The target is a bacterial class I SAM-dependent methyltransferase.

Target sequence: MQSRVVRPEILDTLEPDDPGAVANRRDLRFLNRFMGNWAWIARQVRKYYQPGRKIVEIGAGEGDLGRYLFEKIPELQERDYTGLDLWQRPPDWPEAGLWRQEDLLTASWNPGPDLLVSNLLLHQFEDGDLKALGEKMAHLPVWIINEPLRVGWAVWGLAAMRPFGLHPVSWHDGRVSIGAGFRGREIADLLGADRNGRKCKIVSDIRGAYRMVSWLEN

Starting minibinder sequence: SLIDKVLDQEDKDKIDEKIDELTEIVEKAIEESGGDPKVTPALAGIFFALAASIIASYIKKKLQ

Predicted complex (target, then binder):
């Protein structure tokens, strides 16, 4: 997998209540647990968050990550956490929690949060959009980003799930996501994660995760 | 999925712990190899086979 390829997903053609879409969302919850994505994000949030600091989760979807963070981080105040997505606020989103039903690419970040959290979202965007997004986010103190690692053997992880009932939509779209994933310093270069006063740390995981934290320094 | 139909939250947490332990072992082996491009895919294959075996063992216990 030498270069990043962004392709249409089957999920994009399905109604939200389609059995394939429902199954895909269930499979993504398992993948997030198996890959350790939610646990890693929680550790980063605990490191940088204090009550009163503002968090925005982009691509918040049905709110699974937000609910996980509220459960695992006792000091996390609902009023400090905003979900941002094209989708409407989930019915079970916390009462004091905030929601922005907006397009990420046109959203305003003035004022912006102290922590931006993104899980399995940014691989869906072309390089030009990521560069533009990075410029808009450049002034935000902390970025916490988790994405697919673009390596051929990551497909073996999806294949290993098939005997356990991985839905065909998840099999197809998961492979598309791996091909759209990141390697090396790619997301840092696209977003500007270590330019203009920013530093970053990138780690990858044998489970197929590409993880980055970026922060502003004086 | 079969995992959601059969396994409760306690099972899933225990599986997560075992997979985290396995991940640490495999990542150490990759590091000791210097990130060899032939070794890393082989260790990934072993990792996924063992991870699947762990999950299957918990499913088997619940179906008895």
């Amino acid at each position: 997998m030498q270069s990043r390829v962004v392709r249409p997903e089957i999920l994009d053609t399905l109604e939200p209540d389609d059995p394939g879409a429902v199954a895909n969302r269930r499979d993504l919850r398992f993948l997030n647990r198996f890959m350790g994505n939610w646990a890693w994000i929680a550790r980063q949030v605990r490191k940088y968050y204090q009550p009163g600091r503002k968090i925005v989760e982009i691509g918040a979807g049905e709110g699974d990550l937000g609910r996980y963070l509220f459960e695992k981080i006792p000091e996390l105040q609902e009023r400090d956490y905003t979900g941002l997505d094209l989708w409407q606020r989930p019915p079970d989103w916390p009462e004091a929690g905030l929601w922005r039903q907006e397009d990420l690419l046109t959203a305003s970040w003035n004022p912006g949060p102290d922590l931006l959290v993104s899980n399995l979202l940014l691989h869906q965007f072309e390089d030009g959009d990521l560069k533009a997004l990075g410029e808009k986010m450049a002034h935000l103190p902390v970025w916490i980003i988790n994405e697919p690692l673009r390596v051929g053997w990551a497909v073996w992880g999806l294949a290993a799930m098939r005997p356990f009932g991985l839905h065909p939509v998840s099999w197809h779209d998961g492979r598309v996501s791996i091909g759209a994933g990141f390697r090396g310093r790619e997301i840092a270069d696209l977003l500007g994660a270590d330019r203009n006063g920013r530093k970053c740390k990138i780690v990858s995981d044998i489970r197929g995760a590409y993880r980055m934290v970026s922060w502003l320094e004086n | 999925s079969l995992i959601d139909k059969v396994l409760d939250q306690e099972d899933k947490d225990k599986i997560d712990e075992k997979i985290d332990e396995l991940t640490e072992i495999v990542e150490k082996a990759i590091e000791e190899s210097g990130g060899d491009p032939k070794v890393t895919p082989a260790l990934a294959g072993i990792f996924f086979a063992l991870a699947a075996s762990i999950i299957a063992s918990y499913i088997k216990k619940k179906l008895q």

All structures and binding effects described here are predicted by computation, and none has been measured in the laboratory.

## Mutant 1: D20Y/E27Y

The D20Y/E27Y pair is predicted to hurt binding severely. Both positions lie in helix 2 of the binder. In the starting design, which is the first incumbent, D20 forms a salt bridge with target R207, while E27 rests against target I206 and hydrogen-bonds to its backbone. The mutant has no reliable docked structure, so its contacts cannot be read. Bulky rings may fit poorly against this target loop, but the two mutations cannot be judged separately. Neither is kept.

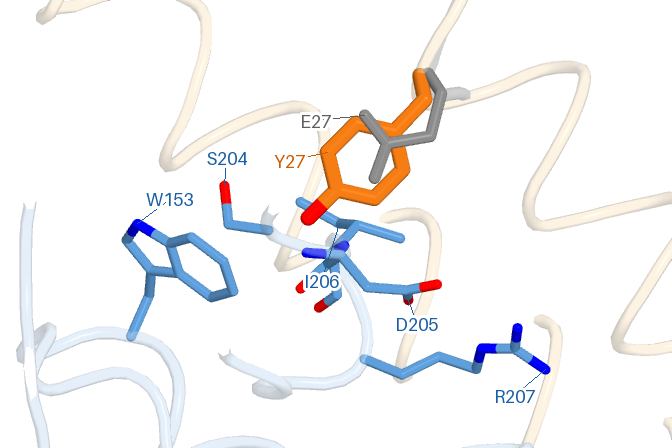
E27Y, laid onto the earlier design's pose near target S204 to R207 and W153, with the old side chain gray, the new one orange and target residues blue. These views use one predicted model apiece and draw its polar contacts as dashes; the text counts only contacts that most of the models share.

## Mutant 2: D20R/A44L

D20R/A44L makes the binder engage the target about as well as before, by prediction. R20 gives up the salt bridge to target R207 and sits near the like charge of target R43. In helix 3, L44 touches target W153 and I206, as alanine did. Binder T23 gains a hydrogen bond to target R207 and contact with I206, while binder L2, I30 and T40 lose interactions. Gains and losses may cancel, and the D20 salt bridge appears dispensable in this setting. The incumbent stays.

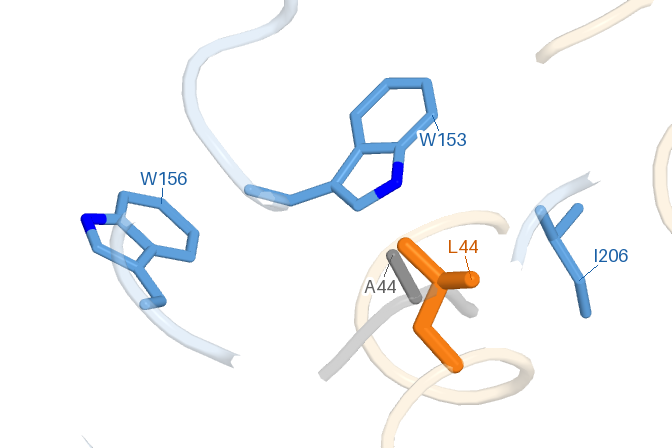
A44L with target W153, W156 and I206.

## Mutant 3: S1A/A44P

Swapped into the incumbent, S1A/A44P greatly impairs predicted binding. S1, at the binder's N terminus, lies against target R26, and A44 meets target W153 and I206. The mutant cannot be placed on the target with confidence. Since position 44 accepted leucine, size is an unlikely cause. Proline lacks the amide hydrogen that a helix needs and may distort helix 3, although S1A could contribute. Both are discarded.

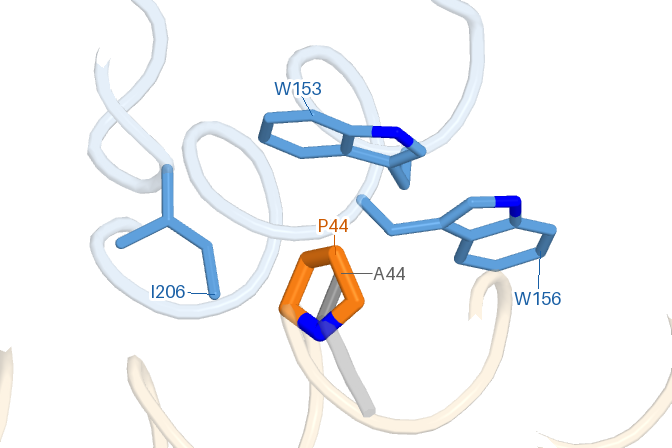
A44P with target W153, W156 and I206.

## Mutant 4: E27A

Here E27A is examined alone, and modelled binding is sharply diminished by it. Alanine removes an unfavorable charge near target D205, but it is too short to replace the glutamate's contact with I206 and cannot make a side-chain hydrogen bond. No dependable binding mode emerges. Together with the tyrosine mutant, this suggests that position 27 needs a long, flexible polar group that reaches the target backbone. E27 is retained.

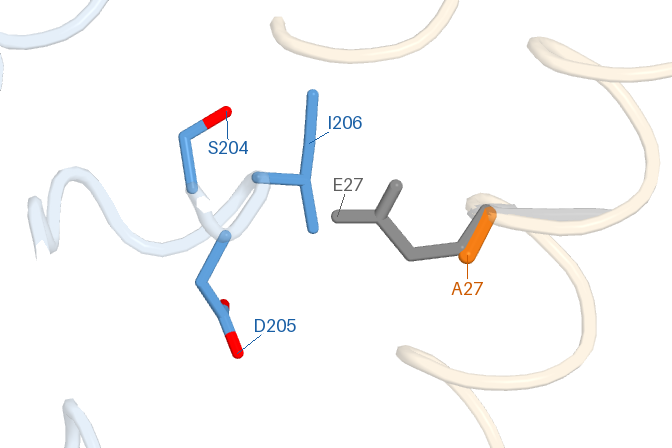
E27A, laid onto the earlier design's pose beside target S204, D205 and I206.

## Mutant 5: I3M/A56S

In the I3M/A56S mutant, the predicted bond with the target is about as strong as in the incumbent. I3, in helix 1, touches target F30 and F164, whereas methionine keeps only F30. In helix 3, S56 lies against target F164 just as alanine did. This aromatic patch seems to tolerate modest changes that roughly preserve side-chain size. The incumbent is unchanged.

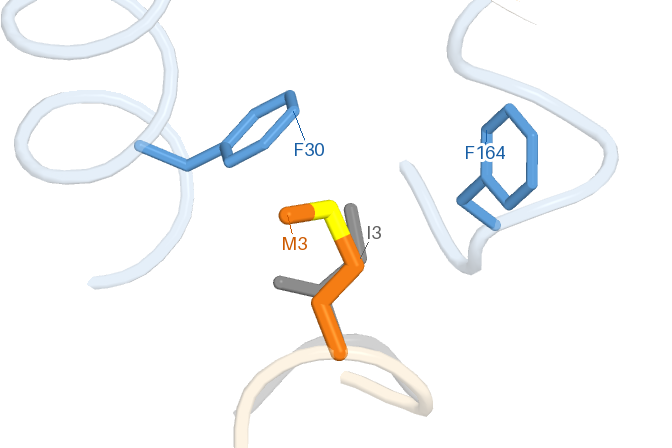
I3M with target F30 and F164.

## Mutant 6: D4H/E27Q

The D4H/E27Q pair is predicted to help binding. In helix 1, H4 keeps the aspartate's contact with target R26 and adds a hydrogen bond to that residue's backbone. Q27 still touches target I206 and bonds to its backbone, and now also bonds to the backbone of S204 and rests against D205. Glutamine offers the reach of glutamate without its charge, which plausibly relieves repulsion from D205. Either mutation may supply the gain, and both enter the new incumbent.

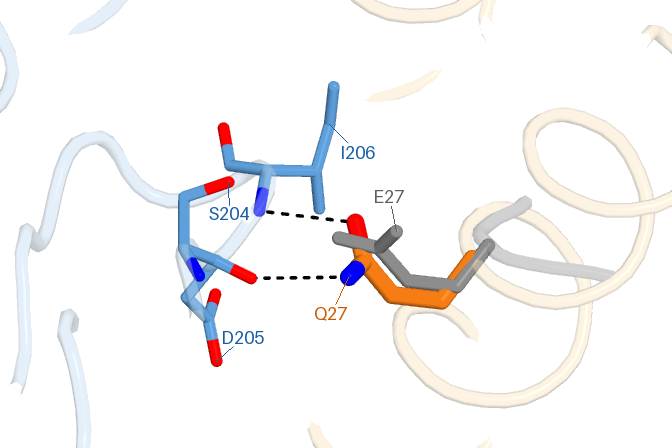
E27Q with target S204, D205 and I206.

## Mutant 7: Q9E

Q9E makes the binder bind the target better in the model. Q9, in helix 2, only grazes target R33, while glutamate forms a salt bridge with it. Elsewhere, binder K12 gains contact with target R33 and binder F48 with R207, and binder F47 loses target F34. Because the mutation is alone and changes charge with little change in shape, attraction to R33 is the likeliest explanation. E9 is carried forward.

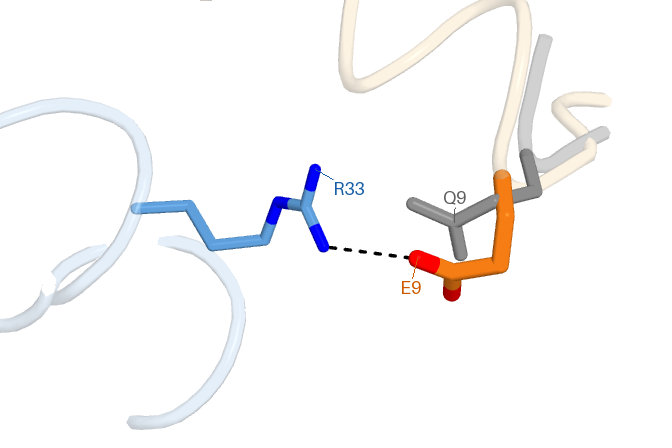
Q9E with target R33.

## Mutant 8: H4D/I19T

Introduced into the incumbent, H4D/I19T impairs predicted binding. Restoring aspartate at position 4 preserves contact with target R26 but removes the hydrogen bond to its backbone. I19, in helix 2, sits against target F34, whereas the smaller, more polar threonine merely brushes F34 and R207. Either the lost hydrogen bond or the poorer nonpolar contact could account for the decline. H4 and I19 stay.

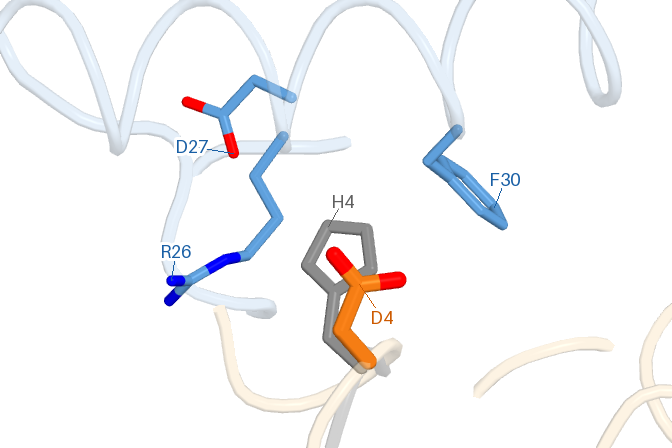
H4D with target R26, D27 and F30.

## Mutant 9: E9R/I59F

With E9R/I59F, computed binding is diminished. R9 trades the salt bridge with target R33 for one with target E71, and binder K12 loses its contact with R33. Near the end of helix 3, F59 touches target F164 as isoleucine did. The new ion pair may be a poor substitute for the old one, although a cost from the larger ring cannot be excluded. Neither mutation is adopted.

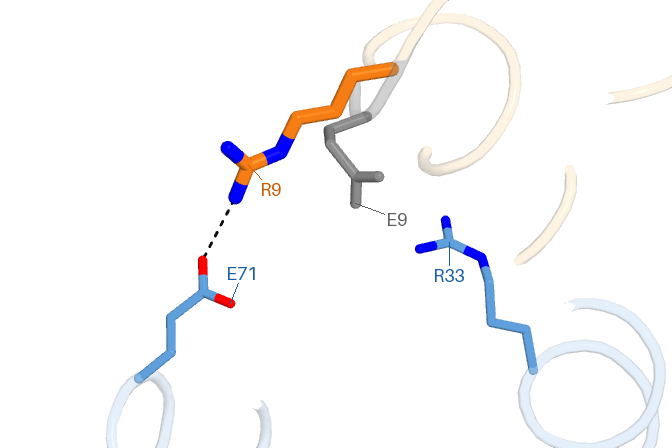
E9R with target R33 and E71.

## Mutant 10: E9D/A56L

In the E9D/A56L mutant, the predicted bond with the target is far weaker than in the incumbent. D9 keeps the negative charge but makes no persistent contact, probably because it is one methylene too short to reach target R33. Binder K12 also loses R33. L56 still touches target F164, yet may crowd a site where the smaller alanine and serine both fit. The contacts do not show how the loss divides between the two, and the incumbent stands.

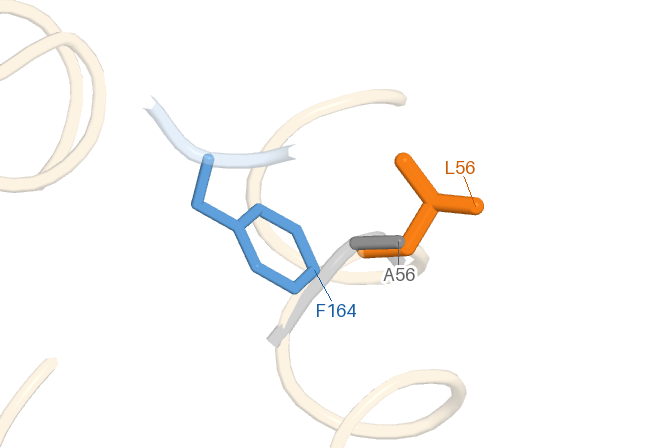
A56L with target F164.

## Mutant 11: D13Y/I30Y/A51Y

The triple substitution D13Y/I30Y/A51Y is predicted to hurt binding badly. In helix 2 of the incumbent, D13 forms a salt bridge with target R33 and I30 touches target I206. In helix 3, A51 lies against target F34. No trustworthy complex is obtained for the mutant. Lost charge and crowding by the rings are plausible causes, but no single position can be blamed. All three are dropped.

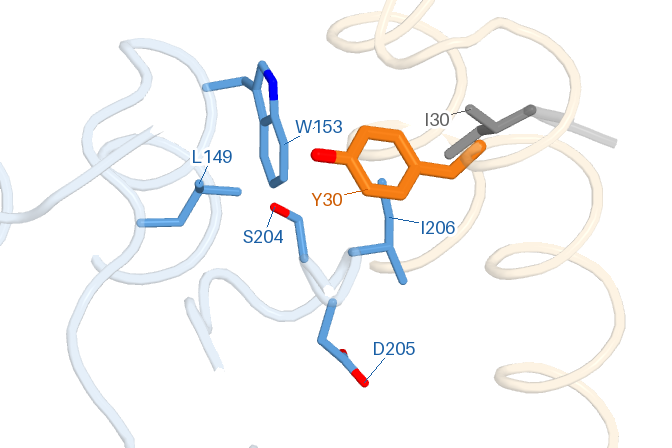
I30Y with target L149, W153, S204, D205 and I206.

## Mutant 12: K12Q/P41V

K12Q/P41V makes the binder hold the target better, by prediction. Q12, in helix 2, largely withdraws from target R33, removing a positive charge from beside that arginine. In helix 3, V41 keeps the proline's contact with target W156 but loses W153. Binder L2, A44 and F47 gain contacts with target F164, W156 and F34, respectively, while binder T23 loses a hydrogen bond to R207. Reduced repulsion or a subtly reseated helix 3 could explain the improvement. The pair joins the incumbent.

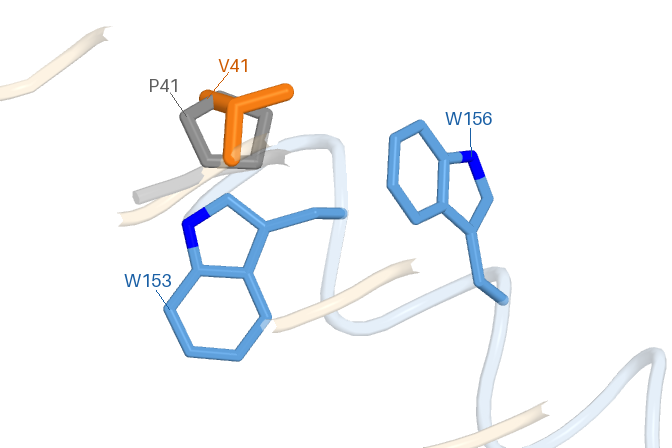
P41V with target W153 and W156.

## Mutant 13: E9L/D20P/G45A

Placed in the incumbent, E9L/D20P/G45A strongly impairs modelled binding. L9 makes no lasting contact where glutamate paired with target R33. P20 scarcely reaches target R207, losing that salt bridge, and may also bend helix 2. In helix 3, A45 meets target W156 more fully than glycine did, but binder A44 and F48 lose that ring, and binder V26 loses target I206. New interactions of binder T23 with target R207 and binder I55 with target F34 evidently do not compensate. None of the three is kept.

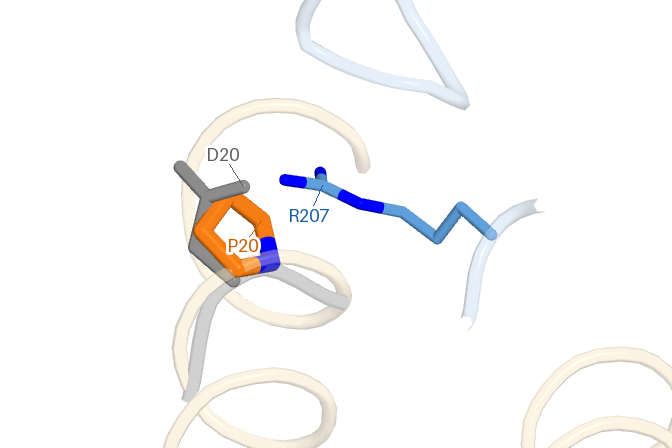
D20P with target R207.

## Mutant 14: D13E/D16A/I19V

Here D13E/D16A/I19V is examined, and predicted binding is enhanced by it. All three lie in helix 2. E13 maintains the salt bridge to target R33 with a longer side chain, while A16 gives up its own salt bridge but still touches R33. V19 preserves the contact with target F34 that the similarly sized threonine nearly lost, suggesting that nonpolar character matters more than bulk.

Binder I3 gains a backbone hydrogen bond with target F164, binder H4 bonds to target D27, and binder Q12 settles against target F30. Binder F47 and I55 lose target F34 and M161, respectively. Thinning the acidic cluster around R33 may let the binder seat better, though no mutation is isolated. All three are carried forward.

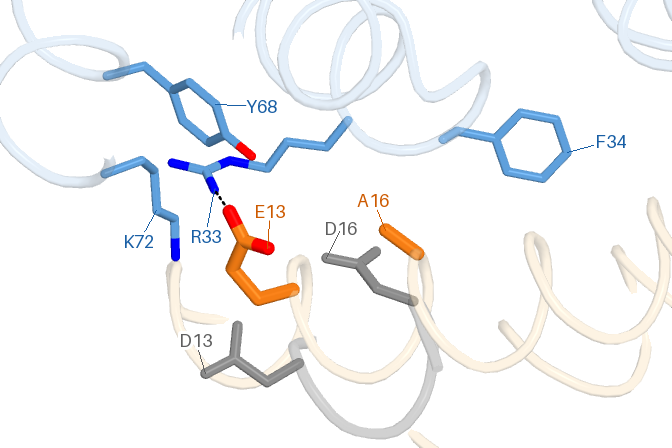
D13E and D16A with target R33, F34, Y68 and K72.

## Mutant 15: Q12Y/E13V

In the Q12Y/E13V mutant, the computed bond with the target is weaker than in the incumbent. Y12 keeps the glutamine's contact with target F30 and adds R33, but V13 hardly reaches R33 and cannot form the salt bridge. The added aromatic contact probably fails to repay the lost ion pair, although tyrosine may carry its own cost. Q12 and E13 remain.

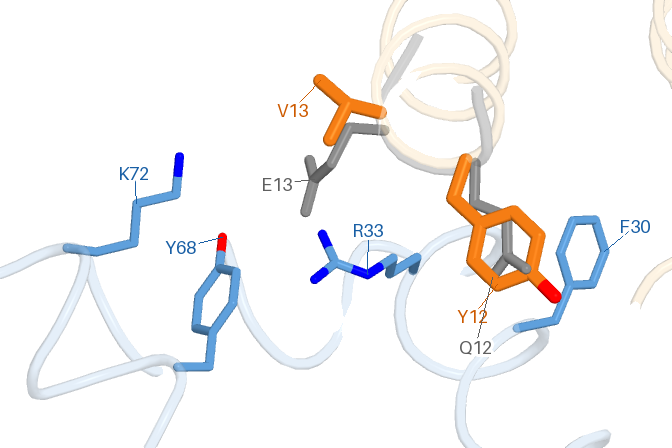
Q12Y and E13V with target F30, R33, Y68 and K72.

## The resulting design

The best design overall is mutant 14, which differs from the start by D4H/Q9E/K12Q/D13E/D16A/I19V/E27Q/P41V. Its interface is modelled with confidence, and it is predicted to bind far better than the starting design.

Final sequence: SLIHKVLDEEDQEKIAEKVDELTEIVQKAIEESGGDPKVTVALAGIFFALAASIIASYIKKKLQ

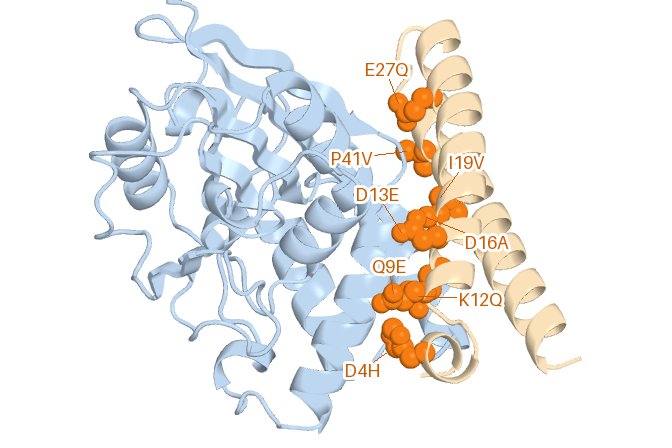
The final complex, with the target pale blue, the binder pale orange and side chains that differ from the start as orange spheres.

## What the target favors

The predictions favor a nonpolar helix 3 laid across the target's aromatic surface. Binder F48 spans target F34, W153, W156, G157 and R207, flanked by V41, A44 and F47. Binder A51 and I55, with V19 from helix 2, cover target F34, while L2, I3, A52, I55, A56 and I59 surround target F164. Several of these positions were never varied, so their roles rest on modelled contacts alone.

Around this core, the predictions favor polar groups with the right reach. Target R33 is best served by glutamates at binder positions 9 and 13, with neutral residues at 12 and 16. The target's S204 to R207 loop suits a long, uncharged hydrogen-bonding residue such as glutamine at binder position 27, supported by T23 and the apparently replaceable D20. Histidine at binder position 4 suits target R26 and D27.

The clearest change to avoid is truncating position 27. On the evidence of combined mutations, the predictions also disfavor shortening or removing the acid at 9, removing it at 13, a polar residue at 19, proline at 20 or 44, and sets of tyrosines placed at closely packed interface positions.